The target is a DUF1902 domain-containing protein from Geobacter sp.

Target sequence: MKDDRLVYSAEQQINDEHYCISVYCRSDGRHYAKTFLSETDIIINDGSSLEEVLRIHRDLLPLAVTSRRSREILRSPRQELQEA

Starting nanobody sequence: QVQLVESGGGLVQPGGSLRLSCAASGFTLSDYSLYWVRQAPGKGPEWLSHMSGEVGIIKYTDSVKGRFTISRDNAKNTLYLQMNSLKPDDTAVYYCVALRPREVPIEYWGQGTQVTVSS

A model of the two together, with the target as the first chain:
Amino acid sequence: MKDDRLVYSAEQQINDEHYCISVYCRSDGRHYAKTFLSETDIIINDGSSLEEVLRIHRDLLPLAVTSRRSREILRSPRQELQEA
Amino acid sequence: QVQLVESGGGLVQPGGSLRLSCAASGFTLSDYSLYWVRQAPGKGPEWLSHMSGEVGIIKYTDSVKGRFTISRDNAKNTLYLQMNSLKPDDTAVYYCVALRPREVPIEYWGQGTQVTVSS
Repeated sequence: MKDDRLVYSAEQQINDEHYCISVYCRSDGRHYAKTFLSETDIIINDGSSLEEVLRIHRDLLPLAVTSRRSREILRSPRQELQEA
Repeated sequence: QVQLVESGGGLVQPGGSLRLSCAASGFTLSDYSLYWVRQAPGKGPEWLSHMSGEVGIIKYTDSVKGRFTISRDNAKNTLYLQMNSLKPDDTAVYYCVALRPREVPIEYWGQGTQVTVSS
């Protein structure tokens, strides 16, 4: 199915919760880091190396986690209809 | 091999303008929900704008409405943020974000581009 290799795993604590970071290496040597916030909310960040993508993901994951309410307000179908 | 790369950031004076670009590779932008997000120093991240799908609804947060414009060039597979009437409070790292709406939703983030508005 996938050629991607899982090459690294770690955890990051954000507020009171722990999040798993999985780093994969593609066949072309590029890397990505992946975190499930839930079964239907997955964060991925790309990079050129394990060290780079892990740093990027650790910097960005708190942003994604702590701003979910801001995202949902912006996305809301009901709010979009009200703003006409 | 999904990749989002922001560019166009820089130093600009208050009242000035910048246009940010987010070039996508490995997927077609028009199939995704697209966003701009910024992170100012010492502040929580702010989701600024949303463009949904191929023929989508465009939304802005109040802090940028009327000053910022999200747009997309499908031929170049590139998302844009036109920023006008810039203020020091707009100083931040700006990220583009793409949400894949298929069977397993996946959110991809670019690495960000720095915008500095200096008086």

Every statement about binding here derives from a prediction, and the structures, like the outcomes, are computed rather than measured.

## Mutant 1

With I57A/V104I/E107D (numbered sequentially along the chain), predicted binding is weaker than for the starting nanobody, which remains the working design. In that design, binder Glu107 in CDR3 pairs its backbone with target Ile42 and Ile44 and forms salt bridges to target Arg68 and Arg71. Binder Val104 rests against target Ile42, while binder Ile57 has no stable contact. The mutant cannot be placed reliably, so the loss is not traceable to one change.

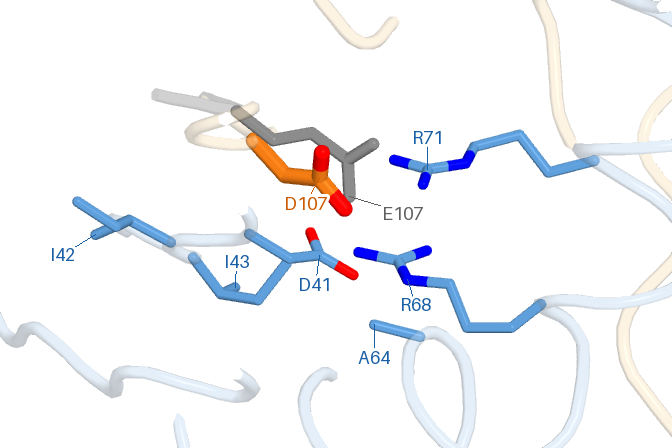
E107D overlaid on the earlier pose near target Ile42, Arg68 and Arg71, with the old side chain gray, the new one orange and target residues blue. Only one of the repeated predictions is pictured each time, with dashes for its possible hydrogen bonds; some don't hold up in repeat predictions, and the text doesn't count them.

## Mutant 2

E107T/Y108F reduces predicted binding. Threonine cannot reproduce the salt bridges of binder Glu107, and phenylalanine removes the hydroxyl from binder Tyr108, which lies against target Ile44. Without a dependable model of the complex, these effects cannot be separated.

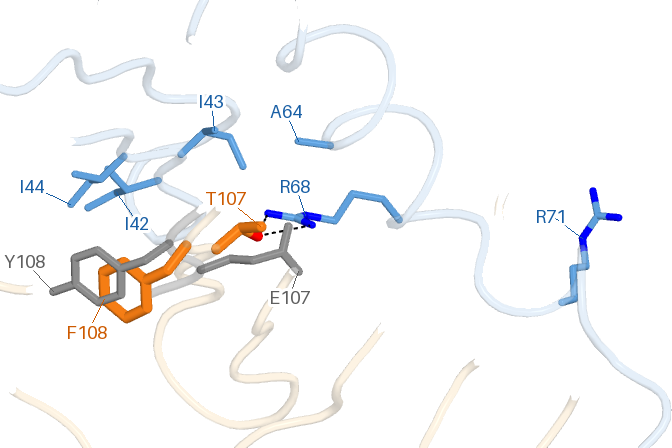
E107T/Y108F with target Ile42, Ile44, Arg68 and Arg71.

## Mutant 3

Y35N/L99E is predicted to bind more tightly and becomes the working design. Binder Leu99 in CDR3 only grazes target Arg75, whereas the new glutamate forms salt bridges to target Arg71 and Arg75. In CDR1, Asn35 gives up the tyrosine's hydrogen bond and packing with target Arg75. Binder Gln1 and Trp47 also gain contact with target Asp46 and Leu74, respectively. Charge pairing with the basic target helix is a plausible cause, although neither change is tested alone.

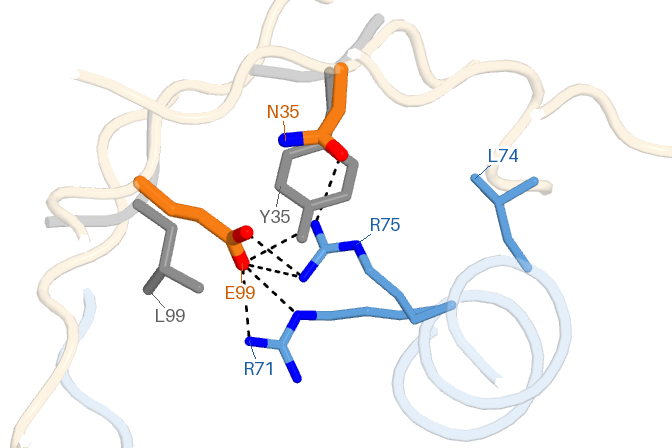
Y35N/L99E with target Arg71, Leu74 and Arg75.

## Mutant 4

Predicted binding is much weaker with E99D/E107D. Both changes keep the negative charge but shorten the side chain by a methylene. In the working design, binder Glu99 reaches target Arg71 and Arg75, and binder Glu107 reaches target Arg68 and Arg71. The aspartates may fall short of these partners, but the mutant yields no reliable structure to confirm this.

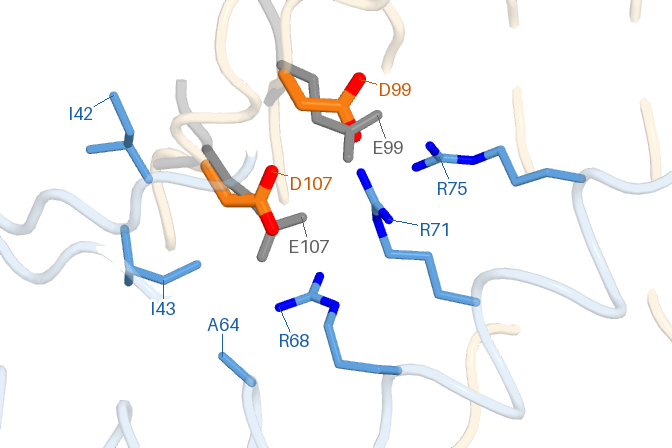
E99D/E107D superimposed on the earlier pose, with target Arg68, Arg71 and Arg75.

## Mutant 5

N35D/P105L/I106L is far less likely to bind, by the model. Binder Asn35 has no persistent contact, but Pro105 sits against target Thr40, and binder Ile106 covers target Ile42 and Ile44. The mutant's placement is uncertain. Leucine lacks the β-branching of isoleucine and may suit this extended stretch of CDR3 less well, though the new charge at position 35 could also contribute.

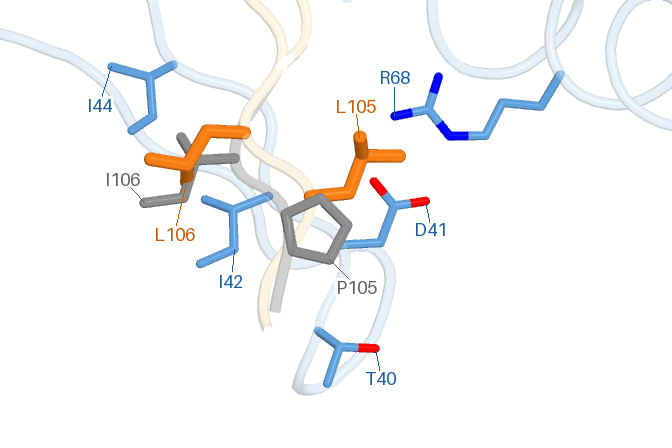
P105L/I106L beside target Thr40, Ile42 and Ile44.

## Mutant 6

V104R/Y108V leaves predicted binding essentially unchanged and is not retained. Binder Arg104 loses the valine's contact with target Ile42, and binder Val108 only brushes target Ile44. Binder Ile106 also loses contact with target Ile42, while binder Gln1 exchanges packing against target Asp46 for a backbone hydrogen bond. The lost contacts appear dispensable or compensated here.

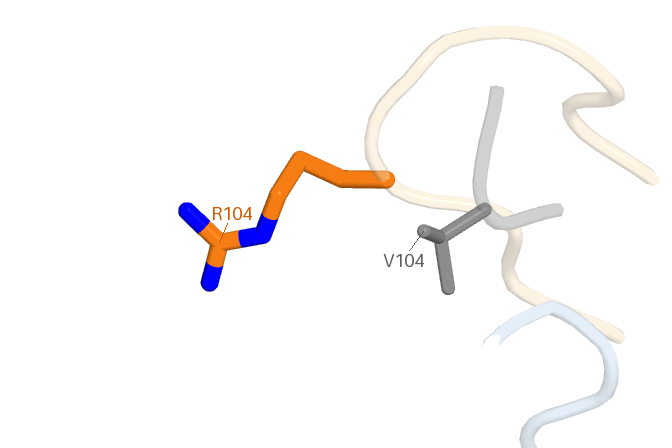
V104R, with the old binder overlaid on the new pose and no target residue near enough to draw.

## Mutant 7

N35W/K59F/E107L sharply reduces predicted binding. Binder Lys59 in CDR2 lies along target Leu74 and hydrogen-bonds to the backbone of target Arg75, a bond that a phenylalanine side chain cannot make. Leucine removes the charge of binder Glu107, and tryptophan adds bulk at position 35. Lost polar contacts or crowding could be responsible, but no trustworthy pose emerges to distinguish them.

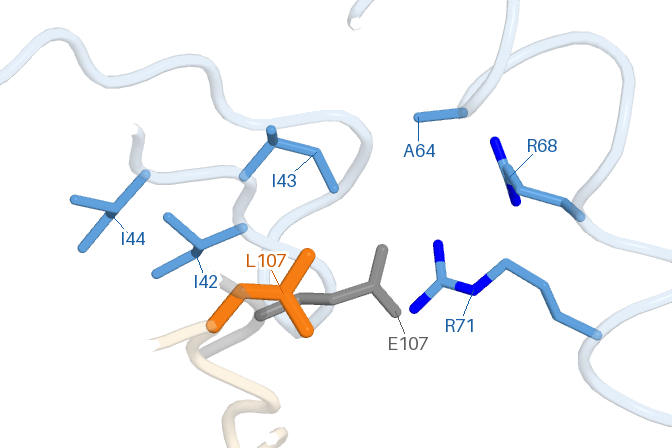
E107L among target Ile43, Ala64, Arg68 and Arg71.

## Mutant 8

The E99Q/E107I mutant is predicted to bind much more weakly. It neutralizes both binder glutamates that face target Arg68, Arg71 and Arg75, and the model finds no settled arrangement for it. Leaving this basic patch without an acidic partner from the binder is a reasonable explanation.

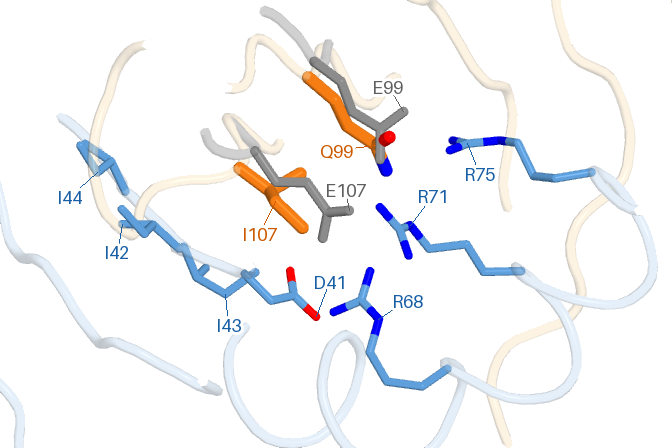
E99Q/E107I laid onto the earlier pose, with target Arg68, Arg71 and Arg75.

## Mutant 9

The modelled interface deteriorates with E99D/Y108D. Binder Asp99 keeps the salt bridge to target Arg75 but loses that to Arg71, which suggests that glutamate's length matters. Binder Asp108 gives up the tyrosine's contact with target Ile44. Packing is also lost between binder Gln1 and target Asp46, and between binder His50 and target Arg75. A new salt bridge from binder Lys59 to target Glu80 apparently does not compensate.

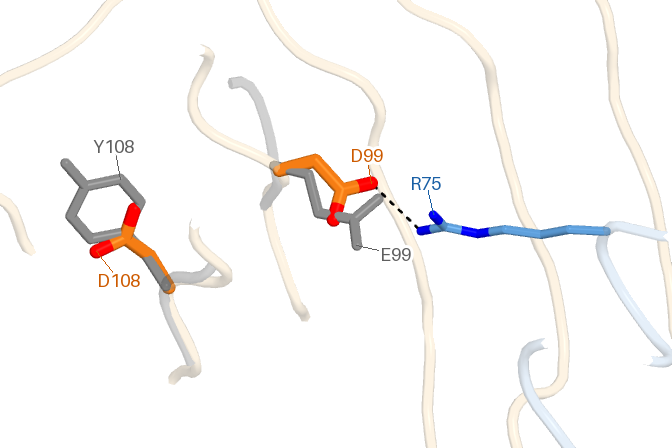
E99D/Y108D and target Arg75, with the old binder overlaid on the new pose.

## Mutant 10

With P105I/E107T, predicted binding is much stronger, and both changes are carried forward. Binder Pro105 simply rests on target Thr40, whereas the isoleucine forms backbone hydrogen bonds with target Thr40 and Ile42. Proline has no amide hydrogen, so replacing it plausibly extends the pairing along the target strand. Binder Thr107 keeps the backbone bonds to target Ile42 and Ile44. It loses the glutamate's salt bridges but also removes a negative charge close to target Asp41. Binder Trp109 takes over its contact with target Ile43.

Neither change can take sole credit. E107T and a different replacement of Pro105 accompany weaker predicted binding in mutants 2 and 5, so the benefit seems to depend on the exact residues and their context.

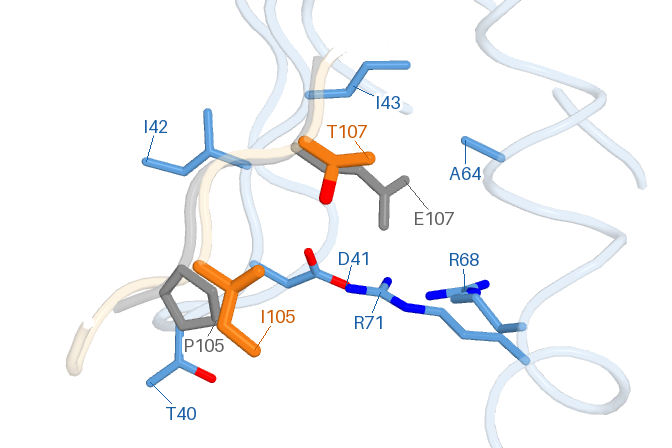
P105I/E107T with target Thr40, Asp41, Ile42, Arg68 and Arg71.

## Mutant 11

L29I/S33G/V104P improves predicted binding and gives the next working design. Neither CDR1 position, 29 or 33, engages the target steadily before or after. Binder Pro104 contacts target Thr40 and Ile42 as the valine does, and binder Thr107 gains a hydrogen bond to the backbone of target Ile42. Proline may stiffen the loop just ahead of the paired segment, although indirect effects from CDR1 are also possible.

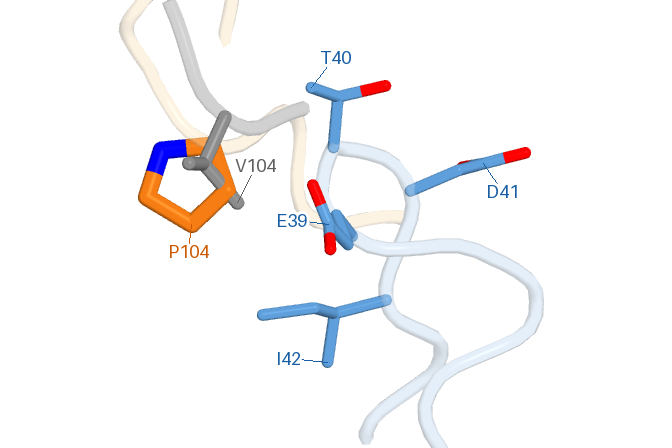
V104P beside target Glu39, Thr40 and Ile42.

## Mutant 12

Predicted binding is about the same after I57T/R100K, and the working design stands. Neither binder position 57 in CDR2 nor 100 in CDR3 makes a lasting target contact with either side chain, consistent with their tolerance of these changes.

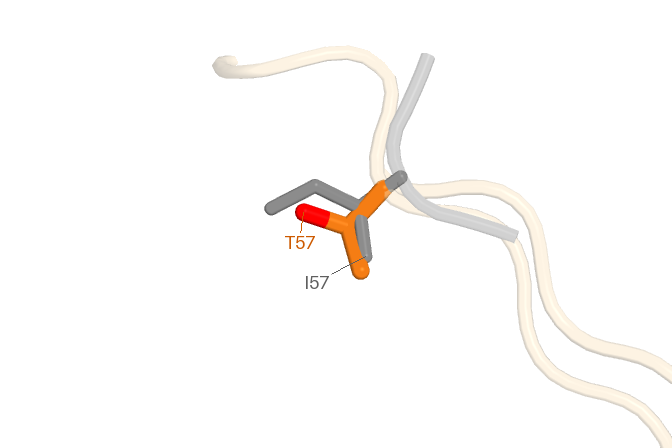
I57T, with no target residue close enough to be shown.

## Mutant 13

R100K/I106V makes no appreciable difference to predicted binding and is not adopted. Binder Lys100, like the arginine, has no steady partner. Binder Val106 preserves the isoleucine's contacts with target Ile42 and Ile44, suggesting that a smaller β-branched hydrophobic residue is sufficient here.

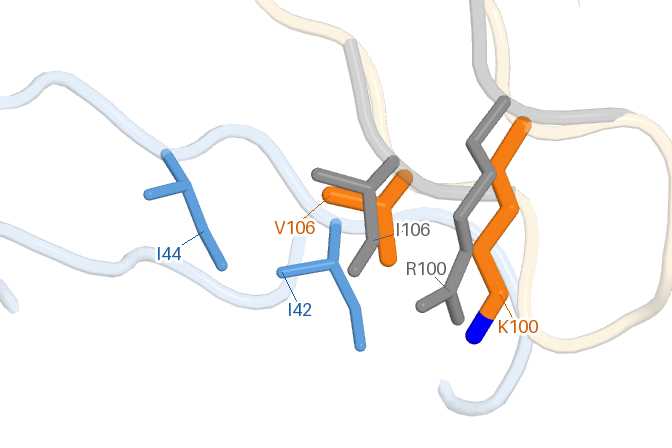
R100K/I106V with target Ile42 and Ile44.

## Mutant 14

By the model, K59R/Y108G is much less likely to bind. Arginine retains the charge of binder Lys59 but presents a bulkier group to target Leu74 and Arg75. Glycine removes the binder ring that rests on target Ile44 and may loosen the backbone beside the paired segment. Either could matter, as the mutant has no well-defined placement.

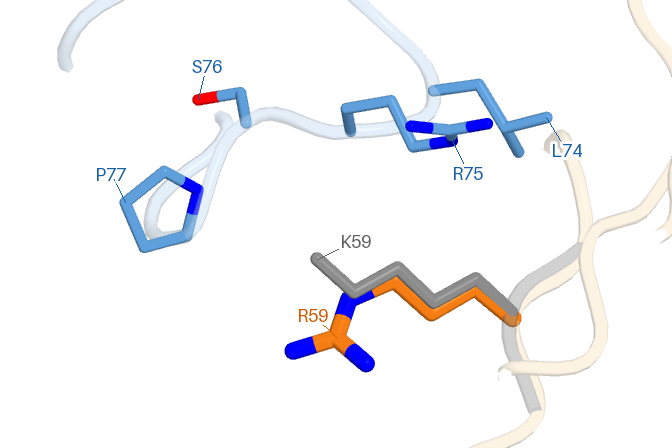
K59R superimposed on the earlier pose, near target Leu74, Arg75, Ser76 and Pro77.

## Mutant 15

With I105F/Y108E, the modelled interface deteriorates markedly. Binder Phe105 keeps the backbone bonds to target Thr40 and Ile42 and adds packing against Thr40. However, binder Pro104 loses contact with both, and binder Thr107 loses its additional hydrogen bond to target Ile42. Binder Glu108 replaces the contact with target Ile44 with a negative charge near target Asp46. Repulsion and a disturbed loop may both contribute.

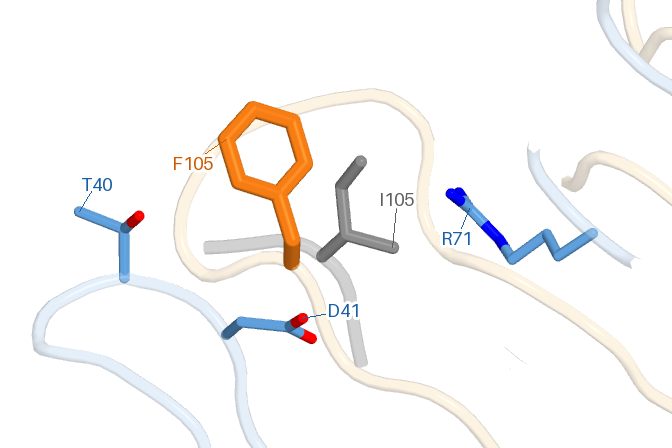
I105F with target Thr40, Asp41 and Arg71.

## Mutant 16

G53A/E54R/I58T is predicted to bind about as well as the working design, which is kept. None of these CDR2 positions has a stable target contact beforehand, and afterwards only binder Ala53 lightly touches target Glu83. The hydrogen bonds that binder Asn35 and Lys59 make to target Arg75 in the working design disappear, so they seem not to be essential.

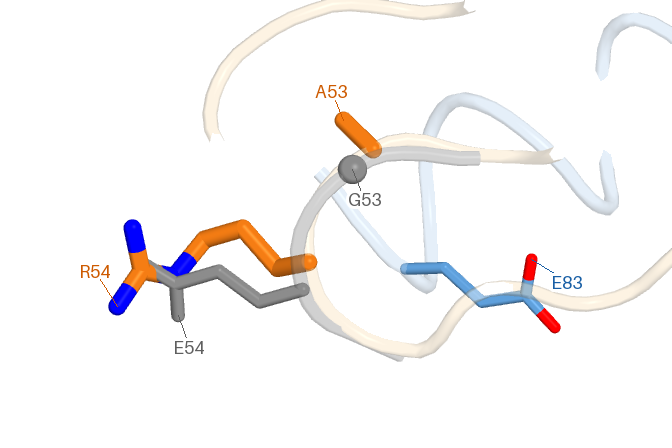
G53A/E54R with target Glu83.

## Mutant 17

Predicted binding falls steeply with H50F/E99Y/I106P. Phenylalanine cannot supply the hydrogen bond from binder His50 to target Arg75, and tyrosine cannot replace the salt bridges from binder Glu99 to target Arg71 and Arg75. Proline at binder position 106 may also distort the segment lying over target Ile42 and Ile44. The complex is too uncertain to apportion the loss.

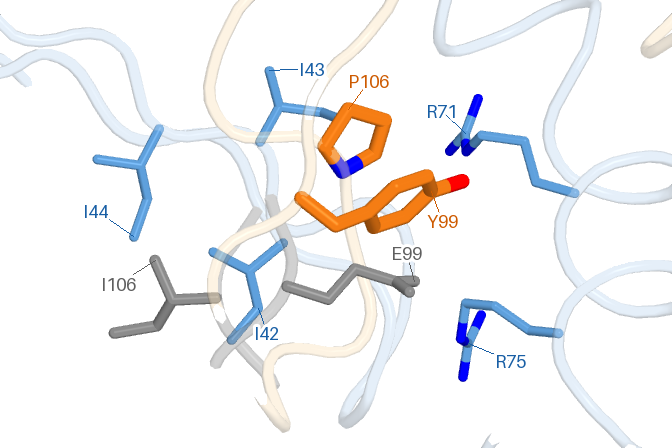
E99Y/I106P with target Ile42, Ile44, Arg71 and Arg75.

## Mutant 18

E99K/T107N greatly weakens predicted binding. Lysine puts a positive charge where binder Glu99 pairs with target Arg71 and Arg75, making repulsion likely. Asparagine favors strand geometry less than threonine and could disturb the pairing with target Ile42 and Ile44. Both explanations are inferences, since the model cannot position this mutant reliably.

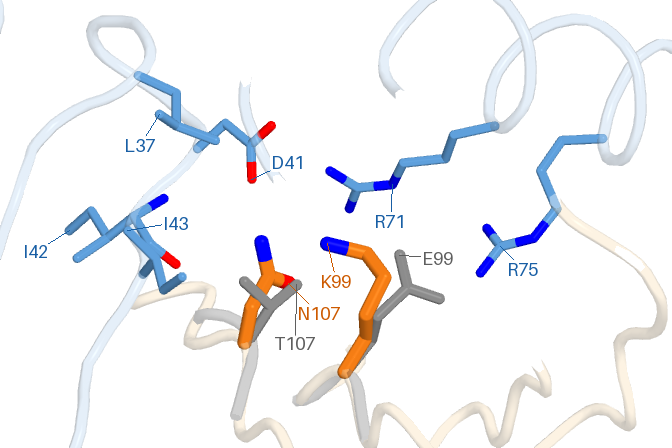
E99K/T107N overlaid on the earlier pose, with target Asp41, Ile42, Arg71 and Arg75.

## Mutant 19

H50N/P104G is predicted to bind more weakly. Binder Asn50 in CDR2 still lies against target Leu74 and Arg75 but lacks the histidine's hydrogen bond to Arg75. Binder Gly104 only skims target Thr40, whereas the proline contacts both Thr40 and Ile42. The missing bond, reduced packing and a more flexible loop are all possible causes.

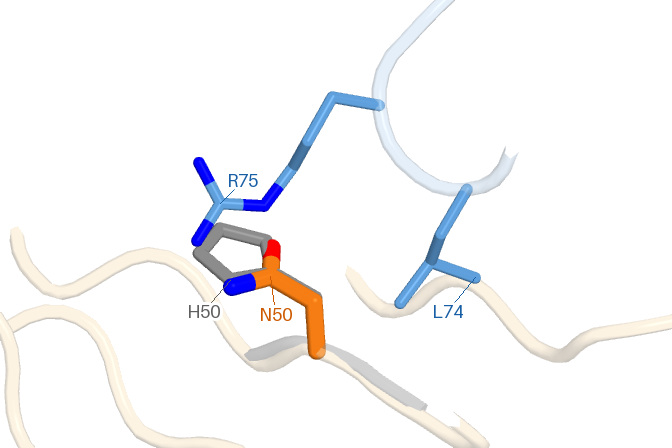
H50N beside target Leu74 and Arg75.

## What the predictions favor

The best design overall is mutant 11, whose predicted binding is much stronger than that of the starting nanobody and whose interface is modelled with confidence. It carries L29I/S33G/Y35N/L99E/V104P/P105I/E107T.

Final sequence: QVQLVESGGGLVQPGGSLRLSCAASGFTISDYGLNWVRQAPGKGPEWLSHMSGEVGIIKYTDSVKGRFTISRDNAKNTLYLQMNSLKPDDTAVYYCVAERPREPIITYWGQGTQVTVSS

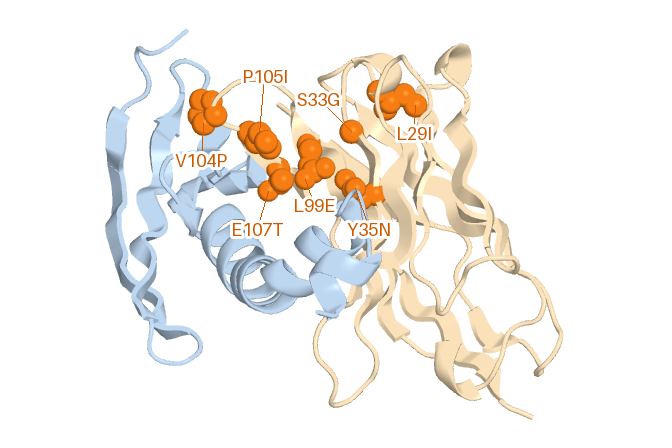
The whole final complex, with the target pale blue, the binder pale orange and the side chains that differ from the start as orange spheres.

The predictions favor a CDR3 that pairs backbone to backbone with the target from Thr40 to Ile44. The β-branched binder residues Ile105 and Thr107 together support this pairing, with Pro104 just ahead of them. Binder position 106 suits isoleucine or valine over target Ile42 and Ile44. Position 108 suits tyrosine, with valine tolerated in one combination.

Along the target helix, the predictions favor a glutamate at binder position 99, long enough to reach both target Arg71 and Arg75, with binder His50 and Lys59 against target Leu74 and Arg75. The binder framework supplies a largely nonpolar surface: Pro45, Tyr95 and Trp109 cover the patch around target Leu60 and Leu63, and binder Trp47 spans target Ser67 to Leu74. These framework residues are never varied, so their importance is inferred from contacts alone.

Because every mutant combines changes, the cautions are provisional. Predicted binding is reduced in mutants that shorten, neutralize or reverse the charge of binder Glu99, replace His50, put leucine or proline at 106, or put glycine, phenylalanine or an acid at 108. The changes tried at binder positions 53, 54, 58 and 100 make little difference. Overall, the model favors an extended, β-branched segment along the target strand, an acid facing target Arg71 and Arg75, and no negative charge beside target Asp41 or Asp46.